The target is a calcineurin-like phosphoesterase superfamily protein from Rhodovibrio.

Target sequence: MPETFLIADLHFGHANILRYETTNRPFPDVATHDATLIARWNARVGPRDTVWVLGDFAWSPAAAKAALRALQGRIQLVMGDHDRRWLGGDGLGFDAVAEVHGAVKIAKDTLLTHVPAILGPKYARNIHGHTHSRAVGDGAHVCVSVEHTGLAPLTWAEVQARFQEDGRGANSAPS

Starting nanobody, numbered sequentially along the chain: EVQLVESGGGLVQAGGSLRLSCVASGINLDTNGMAWYRQPPGNERDWVATIIRDLIRYADSVKGRFTVSRDNAKNTLYLQMNSLEPEDTATYYCWDALYDIWGQGTLVTVSS

Modelled complex:
């Protein structure tokens, strides 16, 4: 059966991310960084699987084109603040991936966004990126920035487990 | 269980050519990201080239002179090096991106 995966903030082609995220992206250069992320994605994601990328896929049209050529699976993008850097450049229109979204409801009560969302009464859960290594789970929010995923996409089931772990790991005391 | 073994290094005059081999075991060369790096004497390792599925990339310093290829039947990655310069003198390593595994390296010396 095809699987659904989630990941965010790959930052393909972004050399300066290595200076900002030295602990969780410990690579000597962007070529090593990008190759590692592609390899870990392809080890989990097959050609019929779907990957929700929750923003900040690539830093340039050239990096996006290279990554899209090498990555397996059907990509559905939730736009991040840096994705305007590559969508529309070097012949990459909105059809460069399977779907492009601003935000999306999934599984009836879960909101997919690039930035963490303040949840109204219609949504119990938010899966997001953007905050990189600074994210802290709270039972209602899970960050799938690569800094929290081991640089690989997580399955839907793994993300659901993160909601449970974050609730237990966040201390049961009321905040 | 994952191993990479480089060979084909040696002494060559400037302008010459060499082909390096990297024999892999425990790796699917078709889907795994592979790369060549080099370490000049007394210097850091530098990226040379990457091959992942359809993606092939080269460092600017070797573009047009070096070619990466693979032979799936022999489970071998190649680096064809043409128009060699003394600045290409280094120990050359192959690298697997998935397992973060390096070979032992093969020395290339380019004399003037």
């Amino acid at each position: 059966m095809p699987e659904t995966f989630l990941i965010a903030d790959l930052h393909f082609g972004h050399a300066n991310i290595l200076r900002y995220e030295t602990t969780n992206r410990p690579f000597p250069d962007v070529a090593t960084h990008d190759a590692t992320l592609i390899a870990r994605w392809n080890a989990r994601v097959g050609p019929r699987d779907t990957v929700w990328v929750l923003g900040d896929f690539a830093w340039s049209p050239a990096a996006a084109k290279a990554a899209l050529r090498a990555l397996q699976g059907r990509i559905q993008l939730v736009m991040g603040d840096h994705d305007r850097r590559w969508l529309g450049g070097d012949g990459l229109g909105f059809d460069a991936v399977a779907e492009v979204h601003g935000a999306v409801k999934i599984a009836k009560d879960t909101l997919l966004t690039h930035v963490p969302a303040i949840l109204g009464p219609k949504y119990a859960r938010n899966i997001h990126g953007h905050t990189h290594s600074r994210a802290v789970g709270d039972g209602a929010h899970v960050c799938v920035s690569v800094e929290h995923t081991g640089l690989a996409p997580l399955t839907w089931a793994e993300v659901q487990a993160r909601f449970q772990e974050d609730g237990r790991g966040a201390n049961s005391a009321p905040s | 269980e994952v191993q990479l073994v480089e060979s084909g290094g040696g002494l060559v005059q400037a302008g010459g050519s060499l082909r390096l081999s990297c024999v892999a075991s425990g790796i699917n060369l078709d889907t795994n990201g592979m790369a060549w790096y080099r370490q000049p004497p007394g210097n850091e390792r530098d990226w040379v080239a990457t091959i992942i599925r359809d993606l092939i990339r080269y460092a600017d310093s070797v573009k047009g002179r070096f070619t990466v290829s693979r032979d799936n039947a022999k489970n071998t990655l190649y680096l064809q090096m043409n128009s060699l310069e003394p600045e290409d003198t280094a120990t050359y390593y192959c690298w697997d991106a998935l397992y973060d595994i390096w070979g032992q390296g093969t020395l290339v010396t380019v004399s003037s």

All structures and binding outcomes here are computed predictions, not measurements.

## D100Q in CDR3

The binder's Asp100 makes no steady contact with the target. Compared with the starting design, our template, the predicted outcome for D100Q is a loss. Gln100 does form a hydrogen bond to the target's Thr36, but that may not repay the cost of holding a flexible side chain still or giving up the charge.

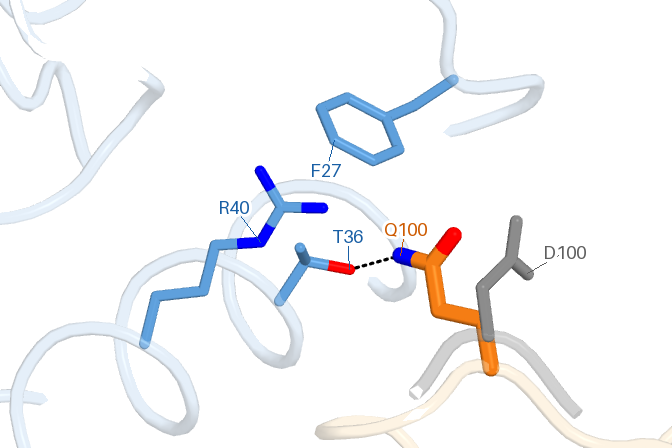
D100Q near the target's Phe27, Thr36 and Arg40, with the old side chain gray, the new one orange and target residues blue. Only one of the repeated predictions is pictured each time, with dashes for its possible hydrogen bonds; the description keeps to bonds found in a majority of the models.

## L55I in CDR2

The binder's Leu55 rests against the target's helical Ala66 and Ala70. L55I produces far looser predicted binding than the template. No reliable pose emerges, so there are no new contacts to read. The two side chains are equal in size, which suggests a problem of shape.

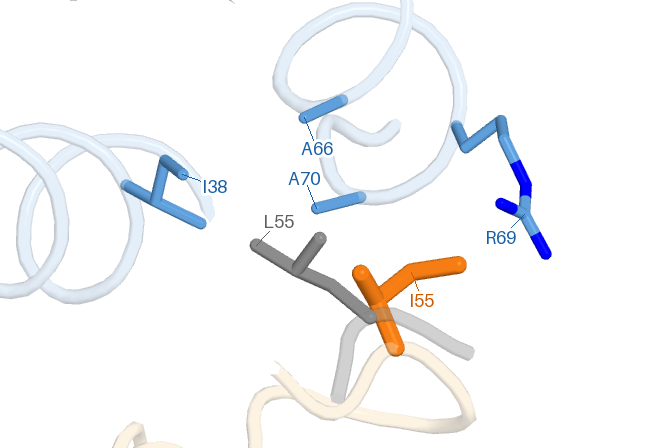
L55I beside the target's Ile38, Ala66, Arg69 and Ala70.

## R57M in CDR2

The binder's Arg57 only grazes the target's Ala66. With R57M, the nanobody is predicted to bind more tightly. Met57 is just as peripheral, but the binder's Ile52 now reaches the target's Ala70. An uncharged side chain may let CDR2 settle closer to this nonpolar patch. R57M becomes the template.

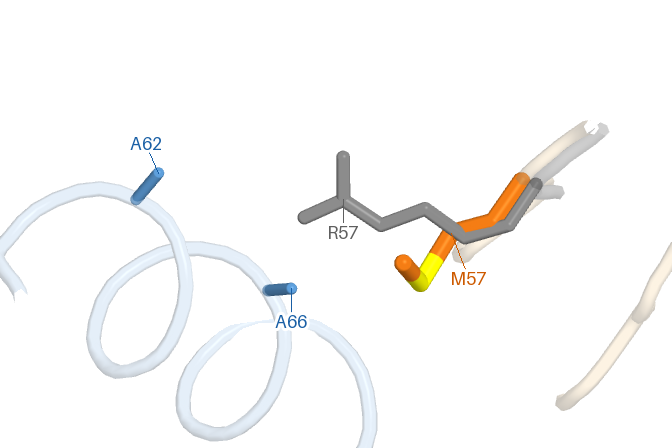
R57M near the target's Ala62 and Ala66.

## Y99D in CDR3

The binder's Tyr99 has no lasting contact with the target. Y99D does essentially nothing to predicted binding. Asp99 finds no partner either, which probably explains why so different a side chain is tolerated. The template keeps tyrosine.

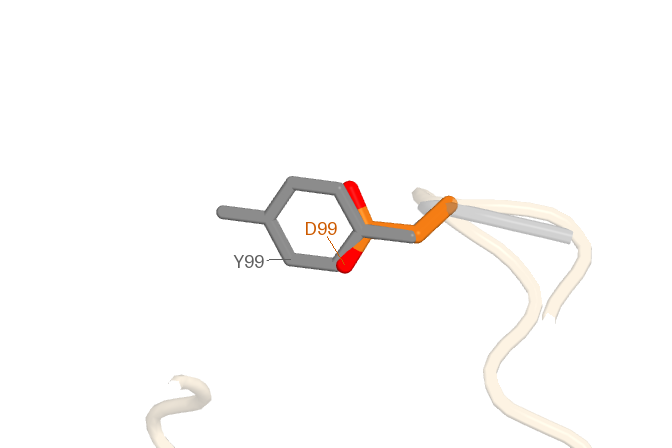
Y99D, with no target residue close enough to draw.

## L98W in CDR3

The binder's Leu98 lies along a target helix, touching Ala39, Arg40 and Ala43. Applied to the template, L98W strongly disfavors binding in the prediction. The variant has no dependable pose. Alanines leave a shallow surface that suits leucine, and tryptophan's rigid double ring may be too bulky for it.

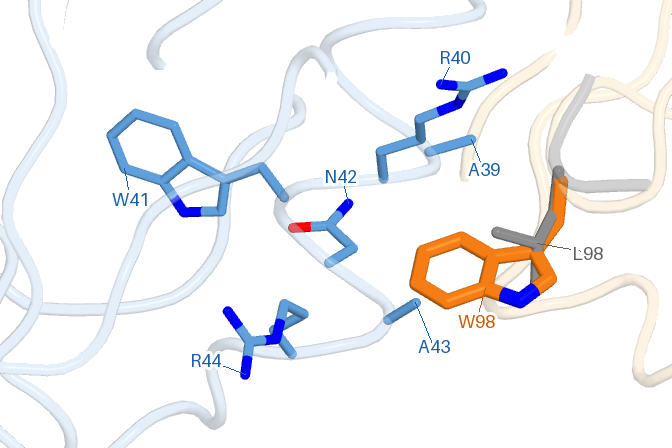
L98W laid onto the template's pose, beside the target's Ala39, Arg40, Trp41, Asn42, Ala43 and Arg44.

## D54W in CDR2

The binder's Asp54 brushes the target's Arg69. Against the template, the computed result for D54W is a loss. Trp54 makes a backbone hydrogen bond to Arg69, but a backbone bond needs no tryptophan. The mutation also removes a negative charge near a positive one, which may cost more than the bond returns.

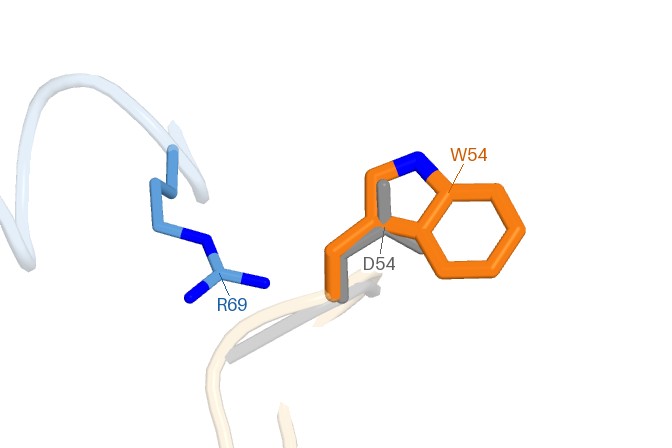
D54W next to the target's Arg69.

## I52V in CDR2

The binder's Ile52 spans two target helices, touching Ala35 and Ile38 on one and Ala70 on the other. I52V gives much looser modelled binding than the template. Val52 keeps Ile38 and Ala70 but misses Ala35, and the binder's Leu55 slips off Ala70. One carbon shorter, valine seems unable to bridge the whole patch.

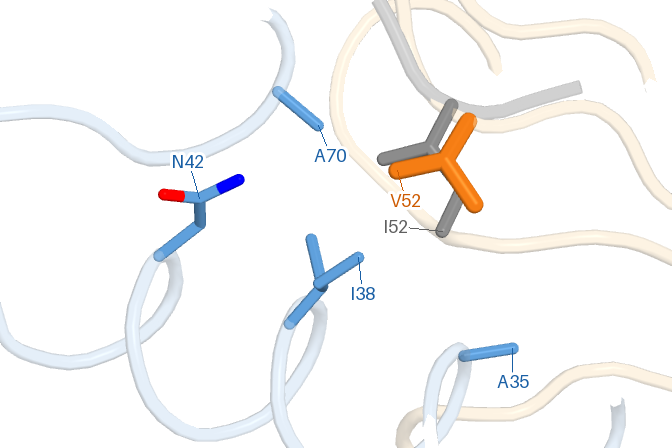
I52V among the target's Ala35, Ile38, Asn42 and Ala70.

## R53M in CDR2

The binder's Arg53 hydrogen-bonds to the target's backbone at Ala70 and Leu71 and leans against Ala70 and Gln72. The R53M variant is predicted to bind far more loosely. Met53 only skims the target's Asn42, Ala70 and Gln72. Where a helix gives way to a loop, backbone carbonyls are often free to accept hydrogen bonds, and methionine's side chain has none to donate.

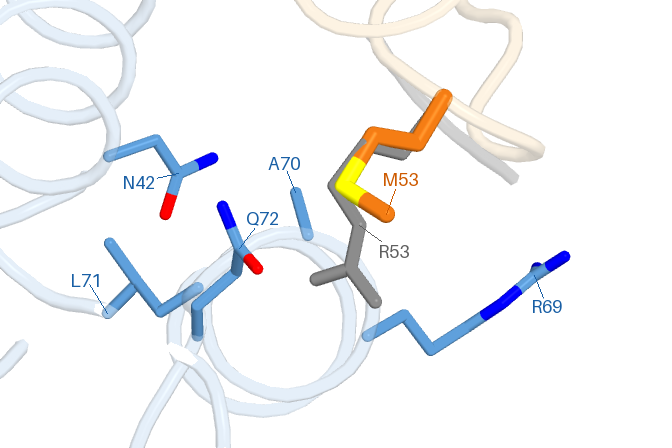
R53M near the target's Asn42, Arg69, Ala70, Leu71 and Gln72.

## L98M in CDR3

The binder's Leu98 covers the target's Ala39, Arg40 and Ala43. L98M sharply reduces predicted binding relative to the template. Met98 holds only Ala43, and the effect spreads to CDR2: Ile52 and Arg53 lose their packing against the target's Ala70, and Arg53 its bond to Leu71. Leucine's compact fork may help seat the whole nanobody in a way a flexible chain cannot.

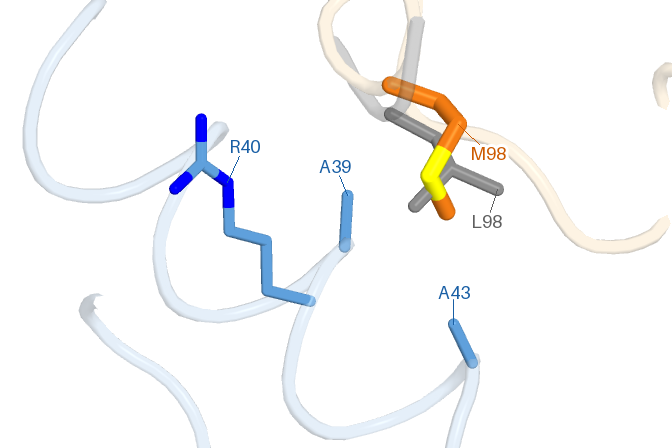
L98M against the target's Ala39, Arg40 and Ala43.

## M34L in CDR1

The binder's Met34 has no steady contact with the target. Applied to the template, M34L favors predicted binding. Leu34 makes no steady contact either, so the interface does not explain the gain. This position usually points into a nanobody's core, where leucine might support the loops better. The template now carries R57M+M34L.

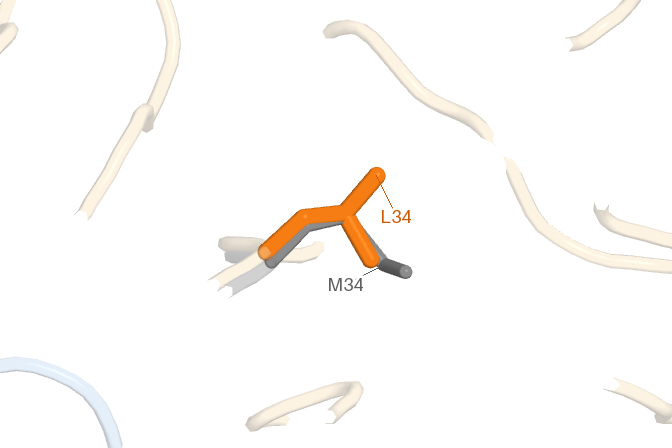
M34L, with no target residue near enough to show.

## L55V in CDR2

The binder's Leu55 still sits on the target's Ala66 and Ala70. The predicted outcome for L55V is a wash. Val55 keeps both contacts and adds the target's Arg69. Valine branches next to the backbone just as isoleucine does, so branching alone cannot explain L55I. Isoleucine's extra carbon may land awkwardly, though that variant had an earlier template. Leucine stays.

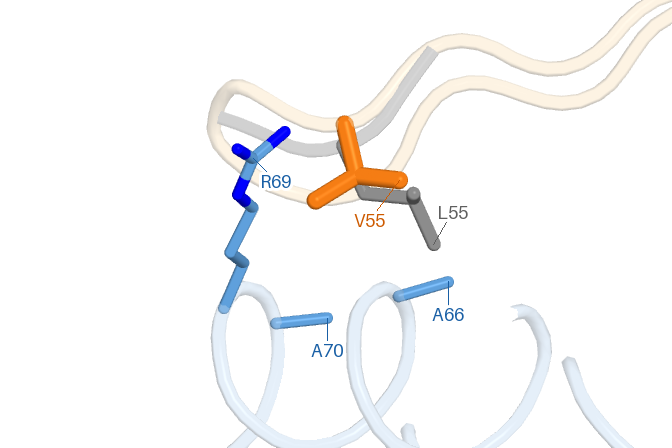
L55V against the target's Ala66, Arg69 and Ala70.

## I52L in CDR2

The binder's Ile52 links the target's Ala35, Ile38 and Ala70. I52L produces looser computed binding than the template. Leu52 keeps Ala35 and Ile38 but loses Ala70, while the neighboring Arg53 loses its packing on the target's Ala70 and its bond to Leu71. Valine gave up one side of the patch and leucine gives up the other, suggesting that both length and branch position matter.

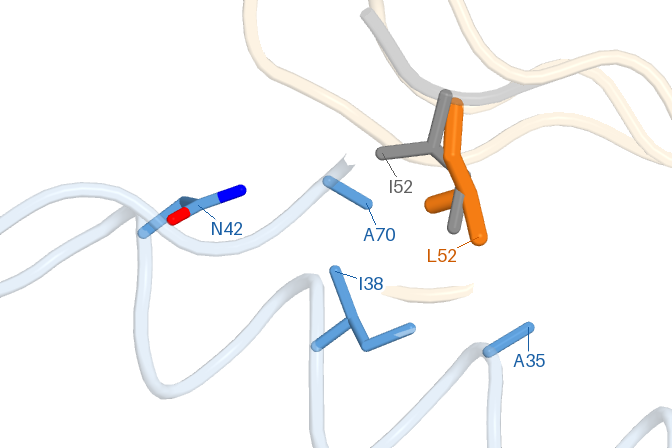
I52L among the target's Ala35, Ile38, Asn42 and Ala70.

## I52T in CDR2

The three target residues under the binder's Ile52, namely Ala35, Ile38 and Ala70, are all nonpolar. With I52T, the nanobody is expected to bind much more loosely. No convincing pose is found. Threonine is as short as valine and brings a hydroxyl to this greasy patch, probably a double penalty.

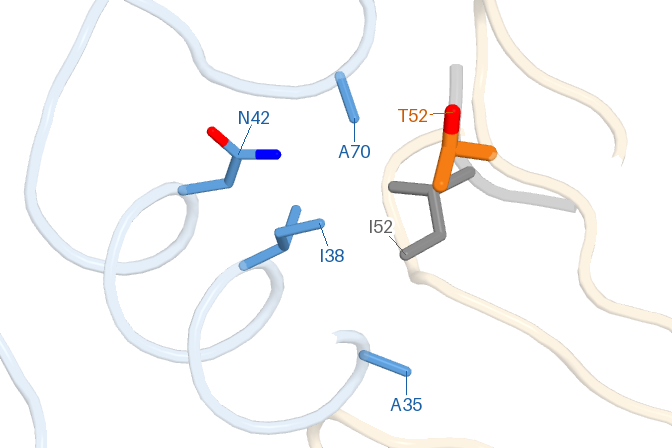
I52T laid onto the template's pose, near the target's Ala35, Ile38, Asn42 and Ala70.

## M57F in CDR2

The binder's Met57 lightly touches the target's Ala66. M57F reduces predicted binding relative to the template. Phe57 does press against Ala66, but the binder's Leu55 trades that residue for Arg69, and Arg53 loses its hydrogen bond to the target's Leu71. The ring appears to win its contact by displacing useful neighbors.

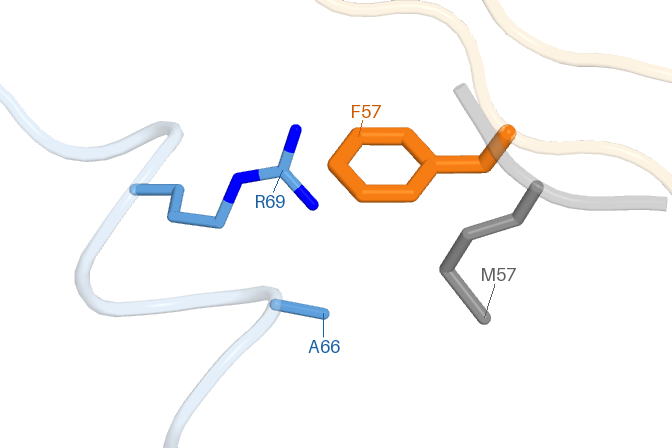
M57F beside the target's Ala66 and Arg69.

## W95Y in CDR3

The binder's Trp95 covers the target's Thr32 and Ala35, about one helical turn apart. In the prediction, W95Y strongly disfavors binding. Tyr95 retains only Thr32, and a new contact between the binder's Ala97 and the target's Thr36 does not compensate. A single ring seems too narrow for this stretch of helix.

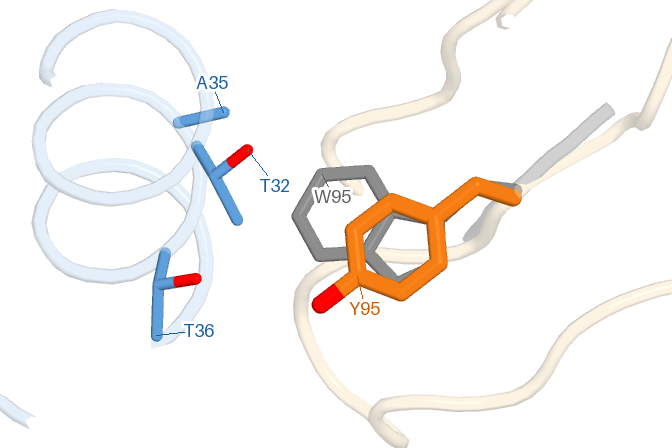
W95Y near the target's Thr32, Ala35 and Thr36.

## R53T in CDR2

The binder's Arg53 grips the target's backbone at Ala70 and Leu71 and also touches Gln72. Against the template, the modelled outcome for R53T is a loss. Thr53 makes only glancing contact with the target's Asn42, Arg69 and Ala70, and the binder's Ile52 loses Ala70. Threonine can donate a hydrogen bond but is probably too short to deliver it here.

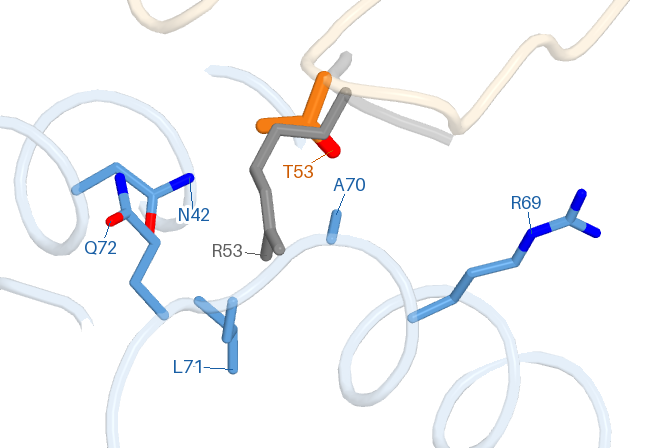
R53T near the target's Asn42, Arg69, Ala70, Leu71 and Gln72.

## A97P in CDR3

The binder's Ala97 sits against the target's Ala35. A97P produces tighter predicted binding than the template. Pro97 touches both Ala35 and Ala39. Elsewhere, the binder's Thr31 gains a backbone hydrogen bond to the target's Asn42 and a contact with Gln72, and Asp54 bonds backbone to backbone with the target's Arg69. Proline adds nonpolar surface and may stiffen CDR3 in a shape that seats the other loops well. The mutation is kept.

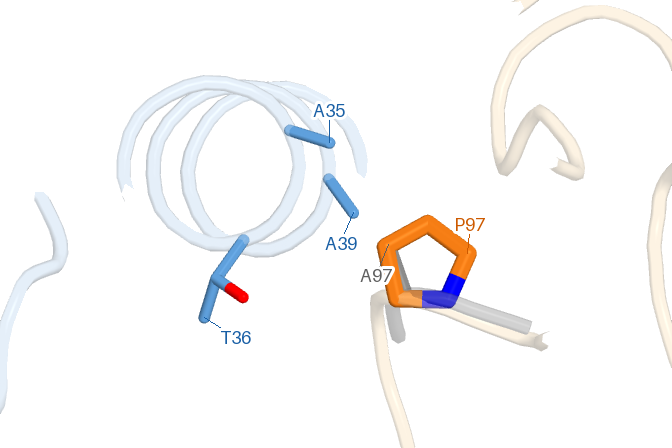
A97P against the target's Ala35, Thr36 and Ala39.

## What this target wants

The best design is M34L+R57M+A97P, which has a confidently modelled interface and is predicted to bind far better than the starting nanobody.

Final sequence: EVQLVESGGGLVQAGGSLRLSCVASGINLDTNGLAWYRQPPGNERDWVATIIRDLIMYADSVKGRFTVSRDNAKNTLYLQMNSLEPEDTATYYCWDPLYDIWGQGTLVTVSS

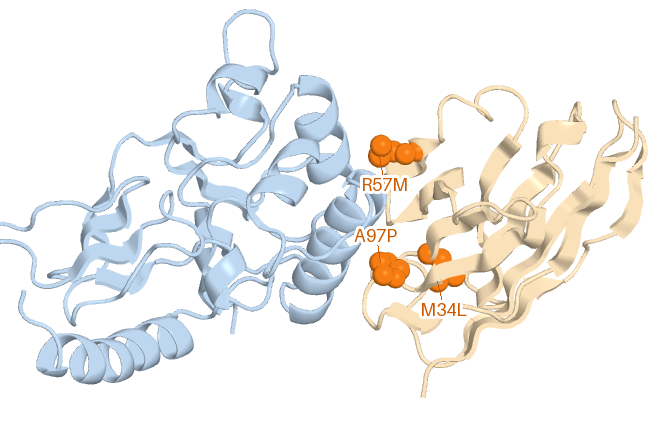
The final complex, with the target pale blue, the binder pale orange and side chains that differ from the start as orange spheres.

The predictions favor closely fitted nonpolar side chains over the target's alanine-rich helices. On the binder, that means isoleucine at 52 to bridge the helices, leucine or valine at 55, and Trp95, Pro97 and Leu98 along the target helix from Thr32 to Ala43. The binder's framework Tyr37 and Trp47 meet the target's Thr32 and Ala31, though neither was varied.

At the edge of this patch, the predictions favor the binder's Arg53, a long hydrogen-bond donor that reaches the target backbone, with Asp54 beside the target's Arg69. They also prefer methionine at binder position 57 and leucine at 34, while 99 accepts tyrosine or aspartate.

They disfavor a shorter or polar residue at binder position 52, a smaller ring at 95, glutamine at 100, and added aromatic bulk at 54, 57 or 98. Even mild swaps such as I52L, L55I and L98M are predicted to weaken binding, and a new contact is a poor trade when it disturbs the fit of its neighbors.